The target is a thioesterase family protein from Derxia: MSAPSPADLANRDRYPHWSQDTLRFSDTDKLGHINNLATAAYCETGRAHFLKDLVGADLRPERGVFVLARFAIDYRAEMHWPGTVEVGSAVSAVGRSSLTIVQGVFEDGRCTATAENVMVLIDVETRRSMPIPDELRASFEALRLR

The starting design is a minibinder of 73 residues: GPIRYNVIYDGVLYIALVEPGIDDDGEEAYLATLQTASGKKLDEFYVNYDINDPAFVDELFDKSDDILDKLNS

In silico complex, binder last:
């Protein structure tokens, strides 16, 4: 399966999972634009909610923990205080131990950034990567980018 | 430049730097250089999956874990 295109990632209708965040005045740079670090933080919050909704409030399967192996973000447009931001999240790939979550950041329906999160399930006892359990795998597959 | 992956092993952060290369059989592959967080090279290996294939990350971690197991044995 090929990776989603930039246009796919920017399409609001493709995302099955949503979280909302508040644009803060303290997130602005001296030019009045929401700074790039704040935008990455909105993605982090969206990813955390996505995982919490699938694996429970402790964010840990009994033996495992997901770690972030790679985070990549593309900035598409500036955001401006005041207002809210919505983050769509979806699965783009599921490997044996790895999970790729893609995201779109939307201000008033306009895509302002997209992100890719490569995560790996680590066994808390061995601290090595471990296979994603079948039940959890099925949950991820149900939340693929549409 | 090389693509960077965080590799977490036994609670310790390592870095895998990934770039295009040619493996020992002459096939296109990715060369992964495993290093400590401070930049000390530990080993290198090839990953023969496309970087967009989820098997890429699976193999990257499996081979990194194997190297780190040997270094800590």
């Amino acid at each position: 399966m090929s990776a989603p295109s930039p246009a796919d990632l920017a399409n609001r209708d493709r995302y099955p999972h949503w979280s909302q965040d508040t644009l803060r005045f303290s997130d602005t740079d001296k030019l009045g634009h929401i700074n790039n670090l704040a935008t990455a933080a909105y993605c982090e919050t969206g990813r955390a909610h996505f995982l919490k909704d699938l694996v429970g409030a402790d964010l840990r399967p009994e033996r495992g923990v997901f770690v972030l192996a790679r985070f990549a973000i593309d900035y598409r447009a500036e955001m401006h205080w005041p207002g809210t931001v919505e983050v769509g999240s979806a699965v783009s790939a599921v490997g044996r131990s790895s999970l790729t979550i893609v995201q779109g950041v939307f201000e008033d329906g306009r895509c302002t950034a997209t992100a890719e999160n490569v995560m790996v399930l680590i066994d808390v006892e061995t601290r090595r990567s471990m296979p994603i359990p079948d039940e959890l795998r099925a949950s991820f597959e149900a939340l693929r980018l549409r | 430049g090389p693509i960077r992956y965080n590799v977490i092993y036994d609670g310790v952060l390592y870095i895998a730097l990934v770039e295009p290369g040619i493996d020992d059989d002459g096939e296109e592959a990715y060369l992964a250089t495993l290093q400590t967080a401070s930049g000390k090279k530990l080993d290198e290996f090839y990953v023969n999956y496309d970087i967009n294939d989820p098997a890429f990350v699976d193999e990257l971690f499996d081979k990194s874990d194997d190297i780190l197991d040997k270094l800590n044995s």

The site combines strands bearing nonpolar residues, including Val67, Ala69, Val118, Val120 and Ile122, with two loop stretches, Gly95 to Ser97 and Arg127 to Ser129. The target's Arg70, Arg96, Arg127 and Arg128 give it a positive charge. The binder lays its first strand beside target Ala69 and Arg70, while its first helix reaches the nonpolar surface and both loops. All structures and binding outcomes here are computed, not measured.

Round 1 tries Asp58→Glu, which is predicted to be very damaging. In the binder's helix, Asp58 hydrogen-bonds to the backbone of target Arg96, Ser97 and Ser98, and to both serine side chains. With glutamate, no reliable complex is modelled. The charge is unchanged, so the extra carbon probably pushes the carboxylate out of position. The starting sequence remains the working design.

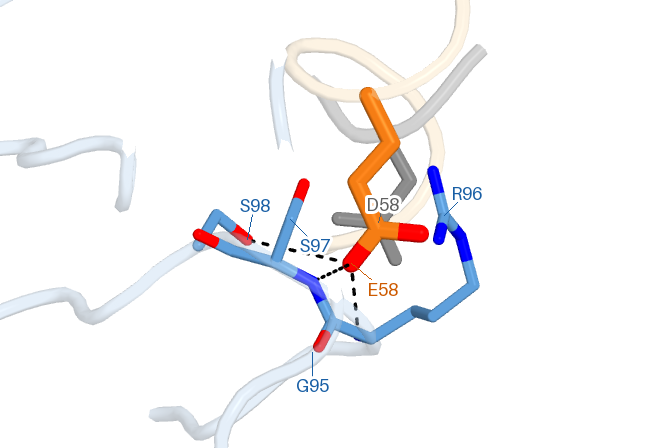
Asp58→Glu beside target Gly95 to Ser98, with the old side chain gray, the new one orange and target residues blue. Only one of the repeated predictions is pictured each time, with dashes for its possible hydrogen bonds; the discussion ignores those that don't recur across predictions.

Round 2 tries Asp69→Glu, and computed binding goes up. Either acid at this helix position forms a salt bridge with target Arg128, but the longer one may reach it more comfortably. Binder Tyr9 also gains contact with target Arg127. Glu69 joins the working design.

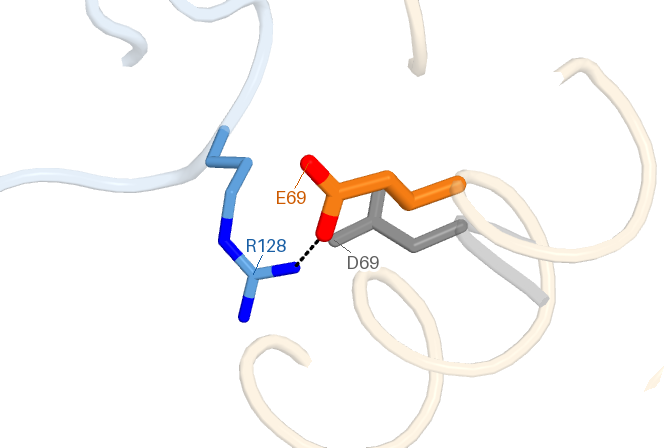
Asp69→Glu beside target Arg128.

In round 3, Glu69→Ala is strongly disfavored by the calculation. Alanine cannot form the salt bridge to target Arg128, and the binder can no longer be placed with confidence. This suggests that the acid matters, and Glu69 stays.

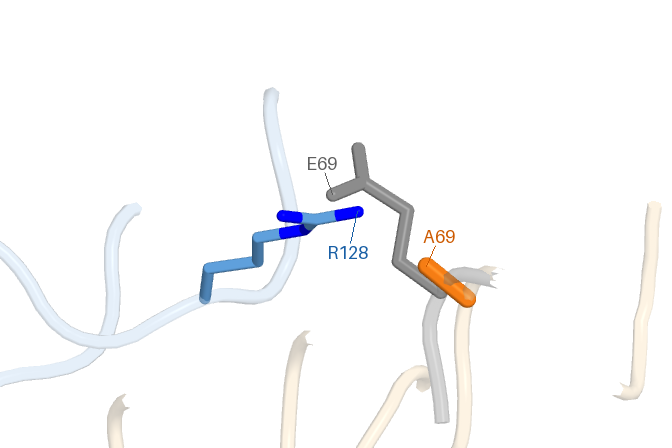
Glu69→Ala beside target Arg128.

Round 4 brings Asn6→Gln, which leaves computed binding about level. This strand residue touches target Ala69 and pairs with it backbone to backbone, a bond that either amino acid can supply. Glutamine adds a hydrogen bond to the backbone of target Leu68 without evident benefit, so Asn6 is retained.

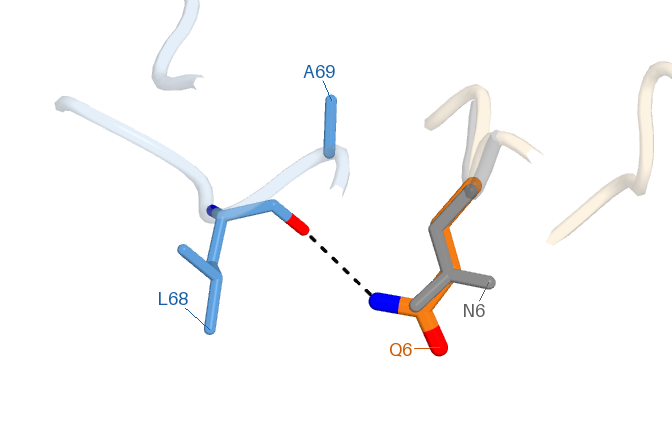
Asn6→Gln next to target Leu68 and Ala69.

In round 5, Asp65→Glu is predicted to strengthen binding. The helix aspartate rests against target Arg128 and hydrogen-bonds to the backbone and side chain of target Ser129. Glutamate preserves these contacts, packs against the serine and adds a salt bridge to the arginine, plausibly thanks to its longer reach. Although binder Tyr9 loses touch with target Arg127, the change is carried forward.

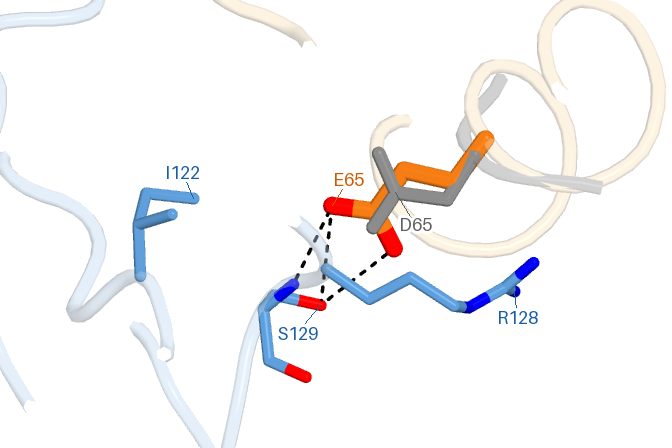
Asp65→Glu among target Ile122, Arg128 and Ser129.

Round 6 combines Pro54→Leu/Asp62→Glu, and the pair comes out ahead in the prediction. In the helix, Pro54 touches target Ala93, Val94 and Gly95, and its backbone hydrogen-bonds to target Ser98. Leucine gives up that bond but extends the packing to target Ser98 and Leu99. Meanwhile, binder position 62 trades a backbone hydrogen bond with target Arg128 for a salt bridge with target Arg96. Binder Asp58 loses its contact with target Gly95 and its bond to the Ser97 side chain. Both changes enter the working design, though this round cannot divide the credit.

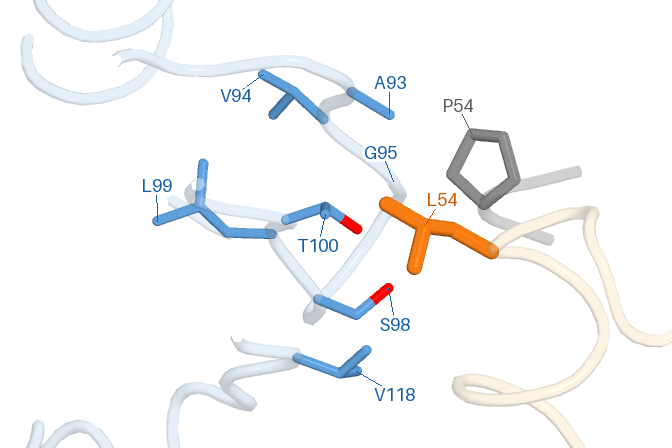
Pro54→Leu against target Ala93 to Gly95, Ser98 and Leu99.

With Phe61→Leu in round 7, computed binding goes down sharply. The phenylalanine ring projects from the helix across target Ala69, Val120 and Ile122, whereas leucine reaches only Val120. The salt bridge from binder Glu62 to target Arg96 also disappears. Being nonpolar is apparently not enough on a patch this broad, and Phe61 stays.

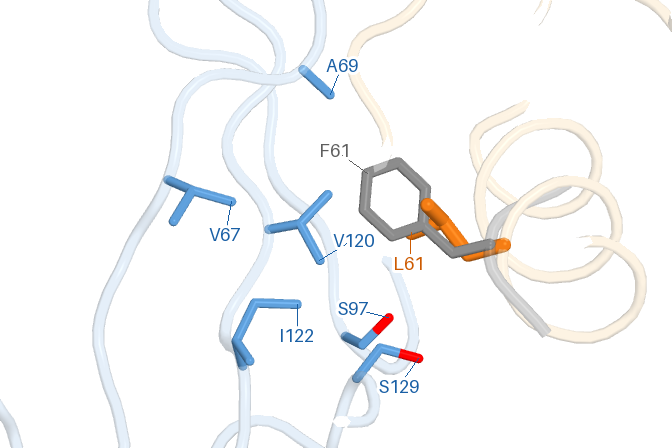
Phe61→Leu facing target Ala69, Val120 and Ile122.

Round 8 tests Glu62→Asn, which is predicted to be tolerated, with little difference either way. The salt bridge to target Arg96 gives way to a hydrogen bond from the binder's backbone to target Arg128. That bridge therefore looks dispensable, which hints that Leu54 supplies most of the gain in round 6. The working design keeps Glu62.

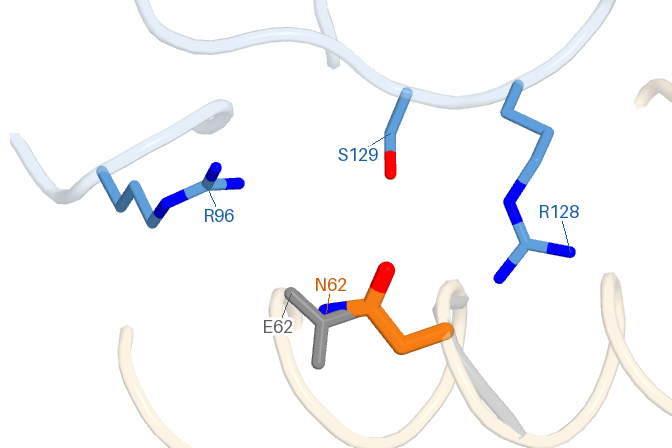
Glu62→Asn near target Arg96, Arg128 and Ser129.

In round 9, Leu54→Phe/Glu62→Asp comes out far behind in the prediction. Leucine's packing around target Ala93 to Gly95 and glutamate's bridge to target Arg96 are both at stake, but there is no dependable structure to show what replaces them. Earlier designs accommodate Asp62, so the bulky ring is the likelier cause. Neither change is kept.

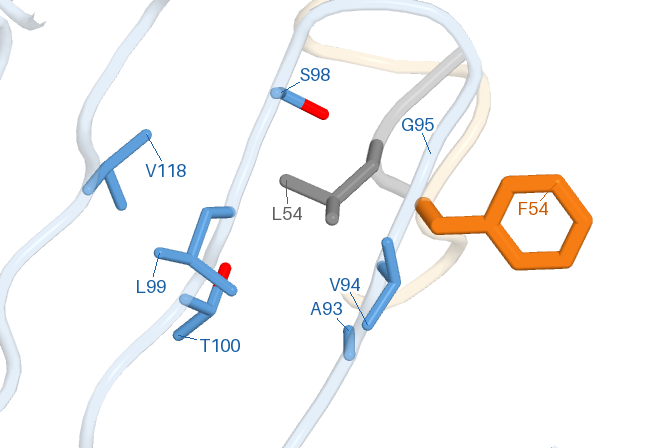
Leu54→Phe with target Ala93 to Gly95, Ser98 and Leu99.

Round 10 introduces Tyr5→Arg, which is predicted to weaken binding greatly. Tyrosine on the binder's strand lies against target Arg70. Arginine still touches that residue, but brings a positive charge close to it and probably causes repulsion. Binder Ile3 also loses contact with Arg70, and the backbone pairing of binder Asn6 with target Ala69 is replaced by a bond from the asparagine side chain. Tyr5 remains.

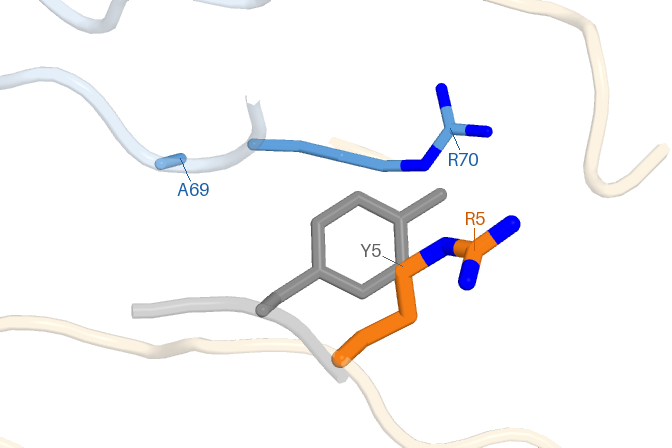
Tyr5→Arg alongside target Ala69 and Arg70.

In round 11, Asp58→Gln is heavily disfavored by the calculation. Aspartate bonds to the target backbone from Arg96 to Ser98, while the glutamine variant has no trustworthy placement. Glutamine and the glutamate of round 1 differ in charge but share an extra carbon, suggesting that this turn needs a short side chain. Asp58 is retained.

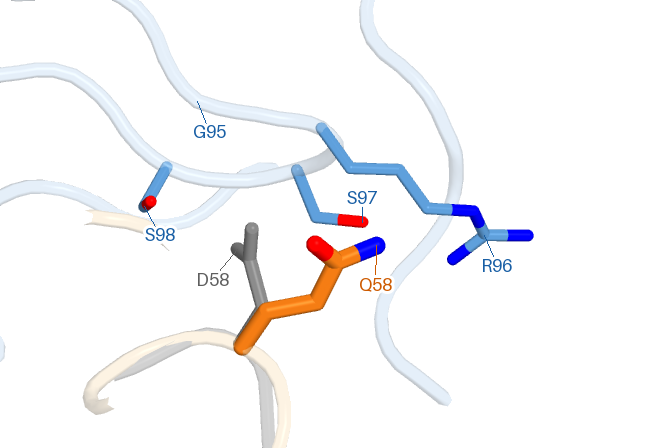
Asp58→Gln, laid onto the earlier design's pose, beside target Gly95 to Ser98.

Round 12 pairs Phe61→Tyr/Glu69→Asp, and computed binding is essentially unchanged. Tyrosine covers target Ala69, Val120 and Ile122 as phenylalanine does, and also touches target Ser129. Aspartate maintains the salt bridge to target Arg128. Given round 2, a gain from tyrosine could be masking a loss from the shorter acid, but the pair cannot establish that. The working design stays as it is.

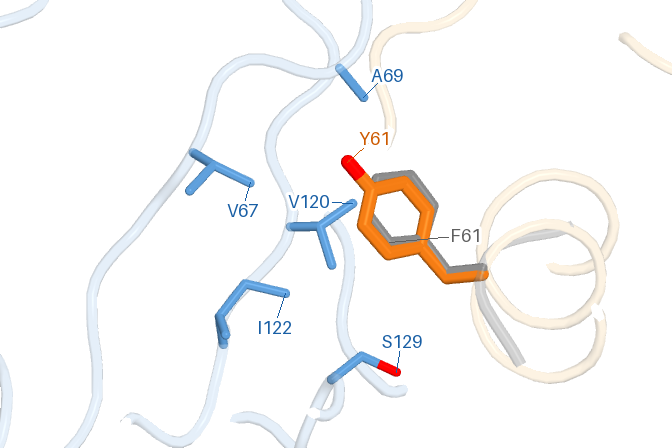
Phe61→Tyr facing target Ala69, Val120, Ile122 and Ser129.

Round 13 makes Leu54→Phe alone, and it is predicted to be severely damaging. Of leucine's target partners, Ala93, Val94, Gly95, Ser98 and Leu99, the ring keeps only Gly95, and it picks up target Met1. It seems too bulky to sit where leucine does, which could also account for round 9. Leu54 stays.

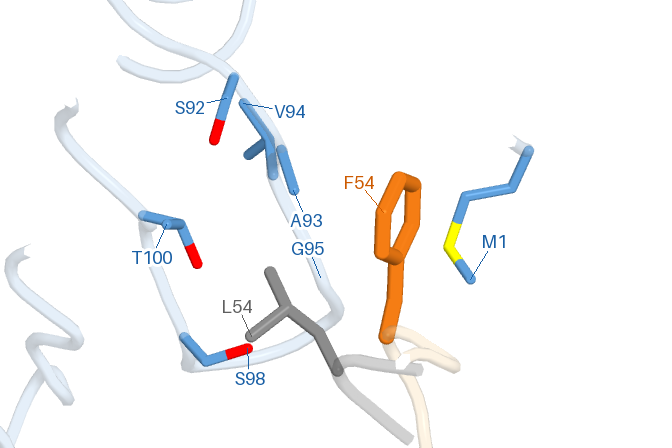
Leu54→Phe near target Met1, Ala93 to Gly95 and Ser98.

Under Ile3→Leu/Glu65→Ser in round 14, computed binding goes down. On the strand, leucine only grazes target Arg70, where isoleucine packs against it. On the helix, serine still touches target Arg128 but loses the salt bridge and the hydrogen bonds to target Ser129. Binder Glu62 gains bonds to both residues, apparently without making up the difference. Either change could be responsible, and both are dropped.

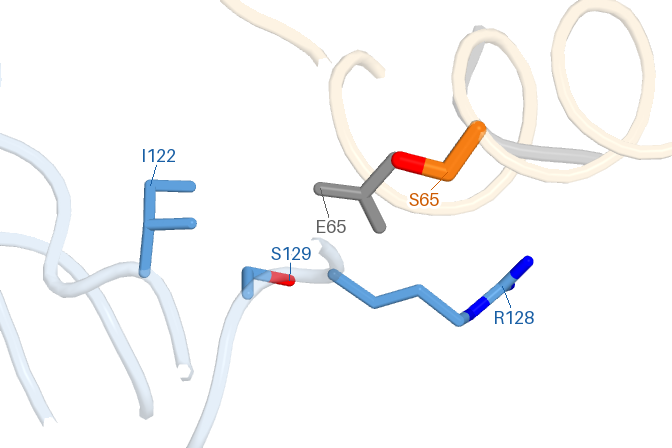
Glu65→Ser among target Ile122, Arg128 and Ser129.

In round 15, Glu65→Gln comes out about even in the prediction. Glutamine loses the salt bridge to target Arg128 but preserves the packing and the hydrogen bonds to target Ser129. Reach and hydrogen bonding may thus matter more here than charge, although binder Glu62 may compensate by forming its own bridge to Arg128. Glu65 is kept.

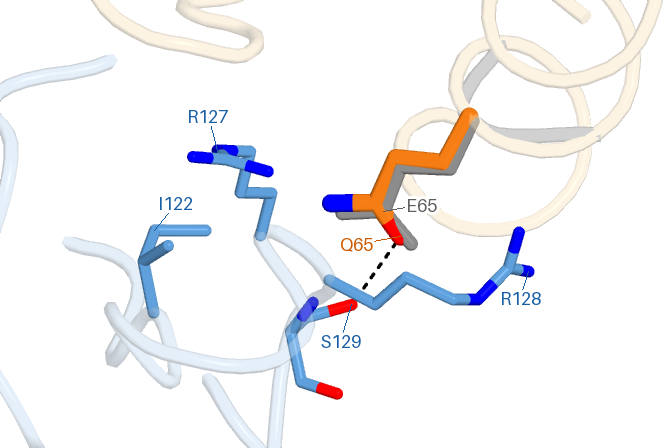
Glu65→Gln near target Ile122 and Arg127 to Ser129.

Round 16 tries Ile8→Pro, which is predicted to be tolerated, with no clear gain or loss. Both residues lie against target Val67. Proline lacks a backbone NH and often disrupts strands, but this position appears to accommodate it. The working design retains Ile8.

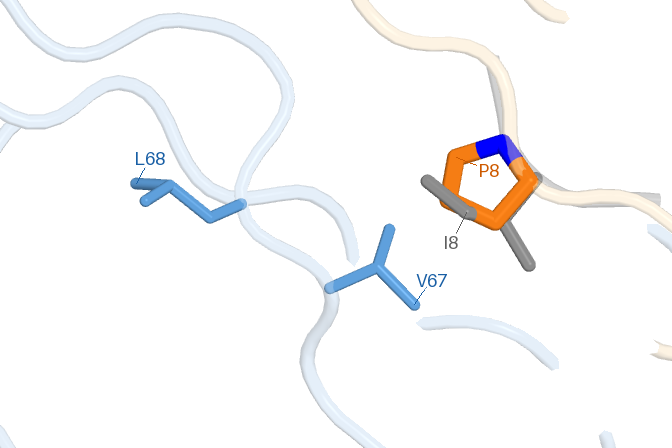
Ile8→Pro next to target Val67 and Leu68.

The best design overall carries Pro54→Leu/Asp62→Glu/Asp65→Glu/Asp69→Glu. It comes out far ahead of the start in the prediction, with a confidently modelled interface.

Its sequence is: GPIRYNVIYDGVLYIALVEPGIDDDGEEAYLATLQTASGKKLDEFYVNYDINDLAFVDELFEKSEDILEKLNS

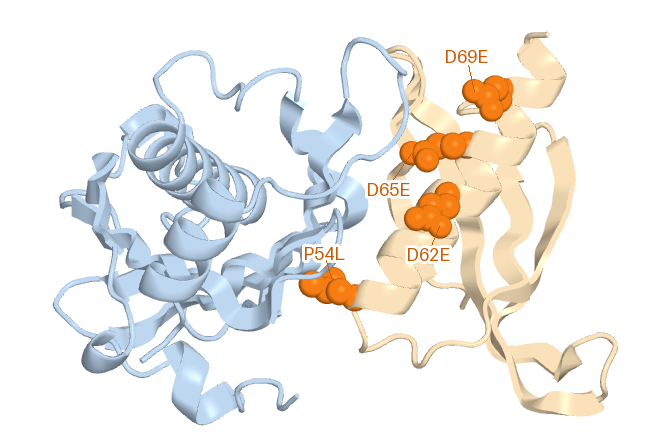
The whole final complex, with the target pale blue, the binder pale orange and the side chains that differ from the start as orange spheres.

For this target, the predictions favor a helix with closely fitted side chains at binder positions 54, 58 and 61. Leucine suits position 54, against target Ala93 to Gly95. Position 58 calls for aspartate to bond with the target's Arg96 to Ser98 turn, and position 61 for an aromatic ring spanning target Ala69, Val120 and Ile122. Farther along, they favor glutamate or glutamine at 65 to reach target Ser129, and an acid at 69, preferably glutamate, for target Arg128.

On the binder's strand, the favored arrangement keeps Ile3 and Tyr5 against target Arg70 and the backbone of residue 6 paired with target Ala69. Binder positions 6, 8 and 62 appear more forgiving. The predictions argue against phenylalanine at 54, a longer side chain at 58, leucine in place of the ring at 61, alanine at 69, and a positive charge at 5 facing the target's arginine.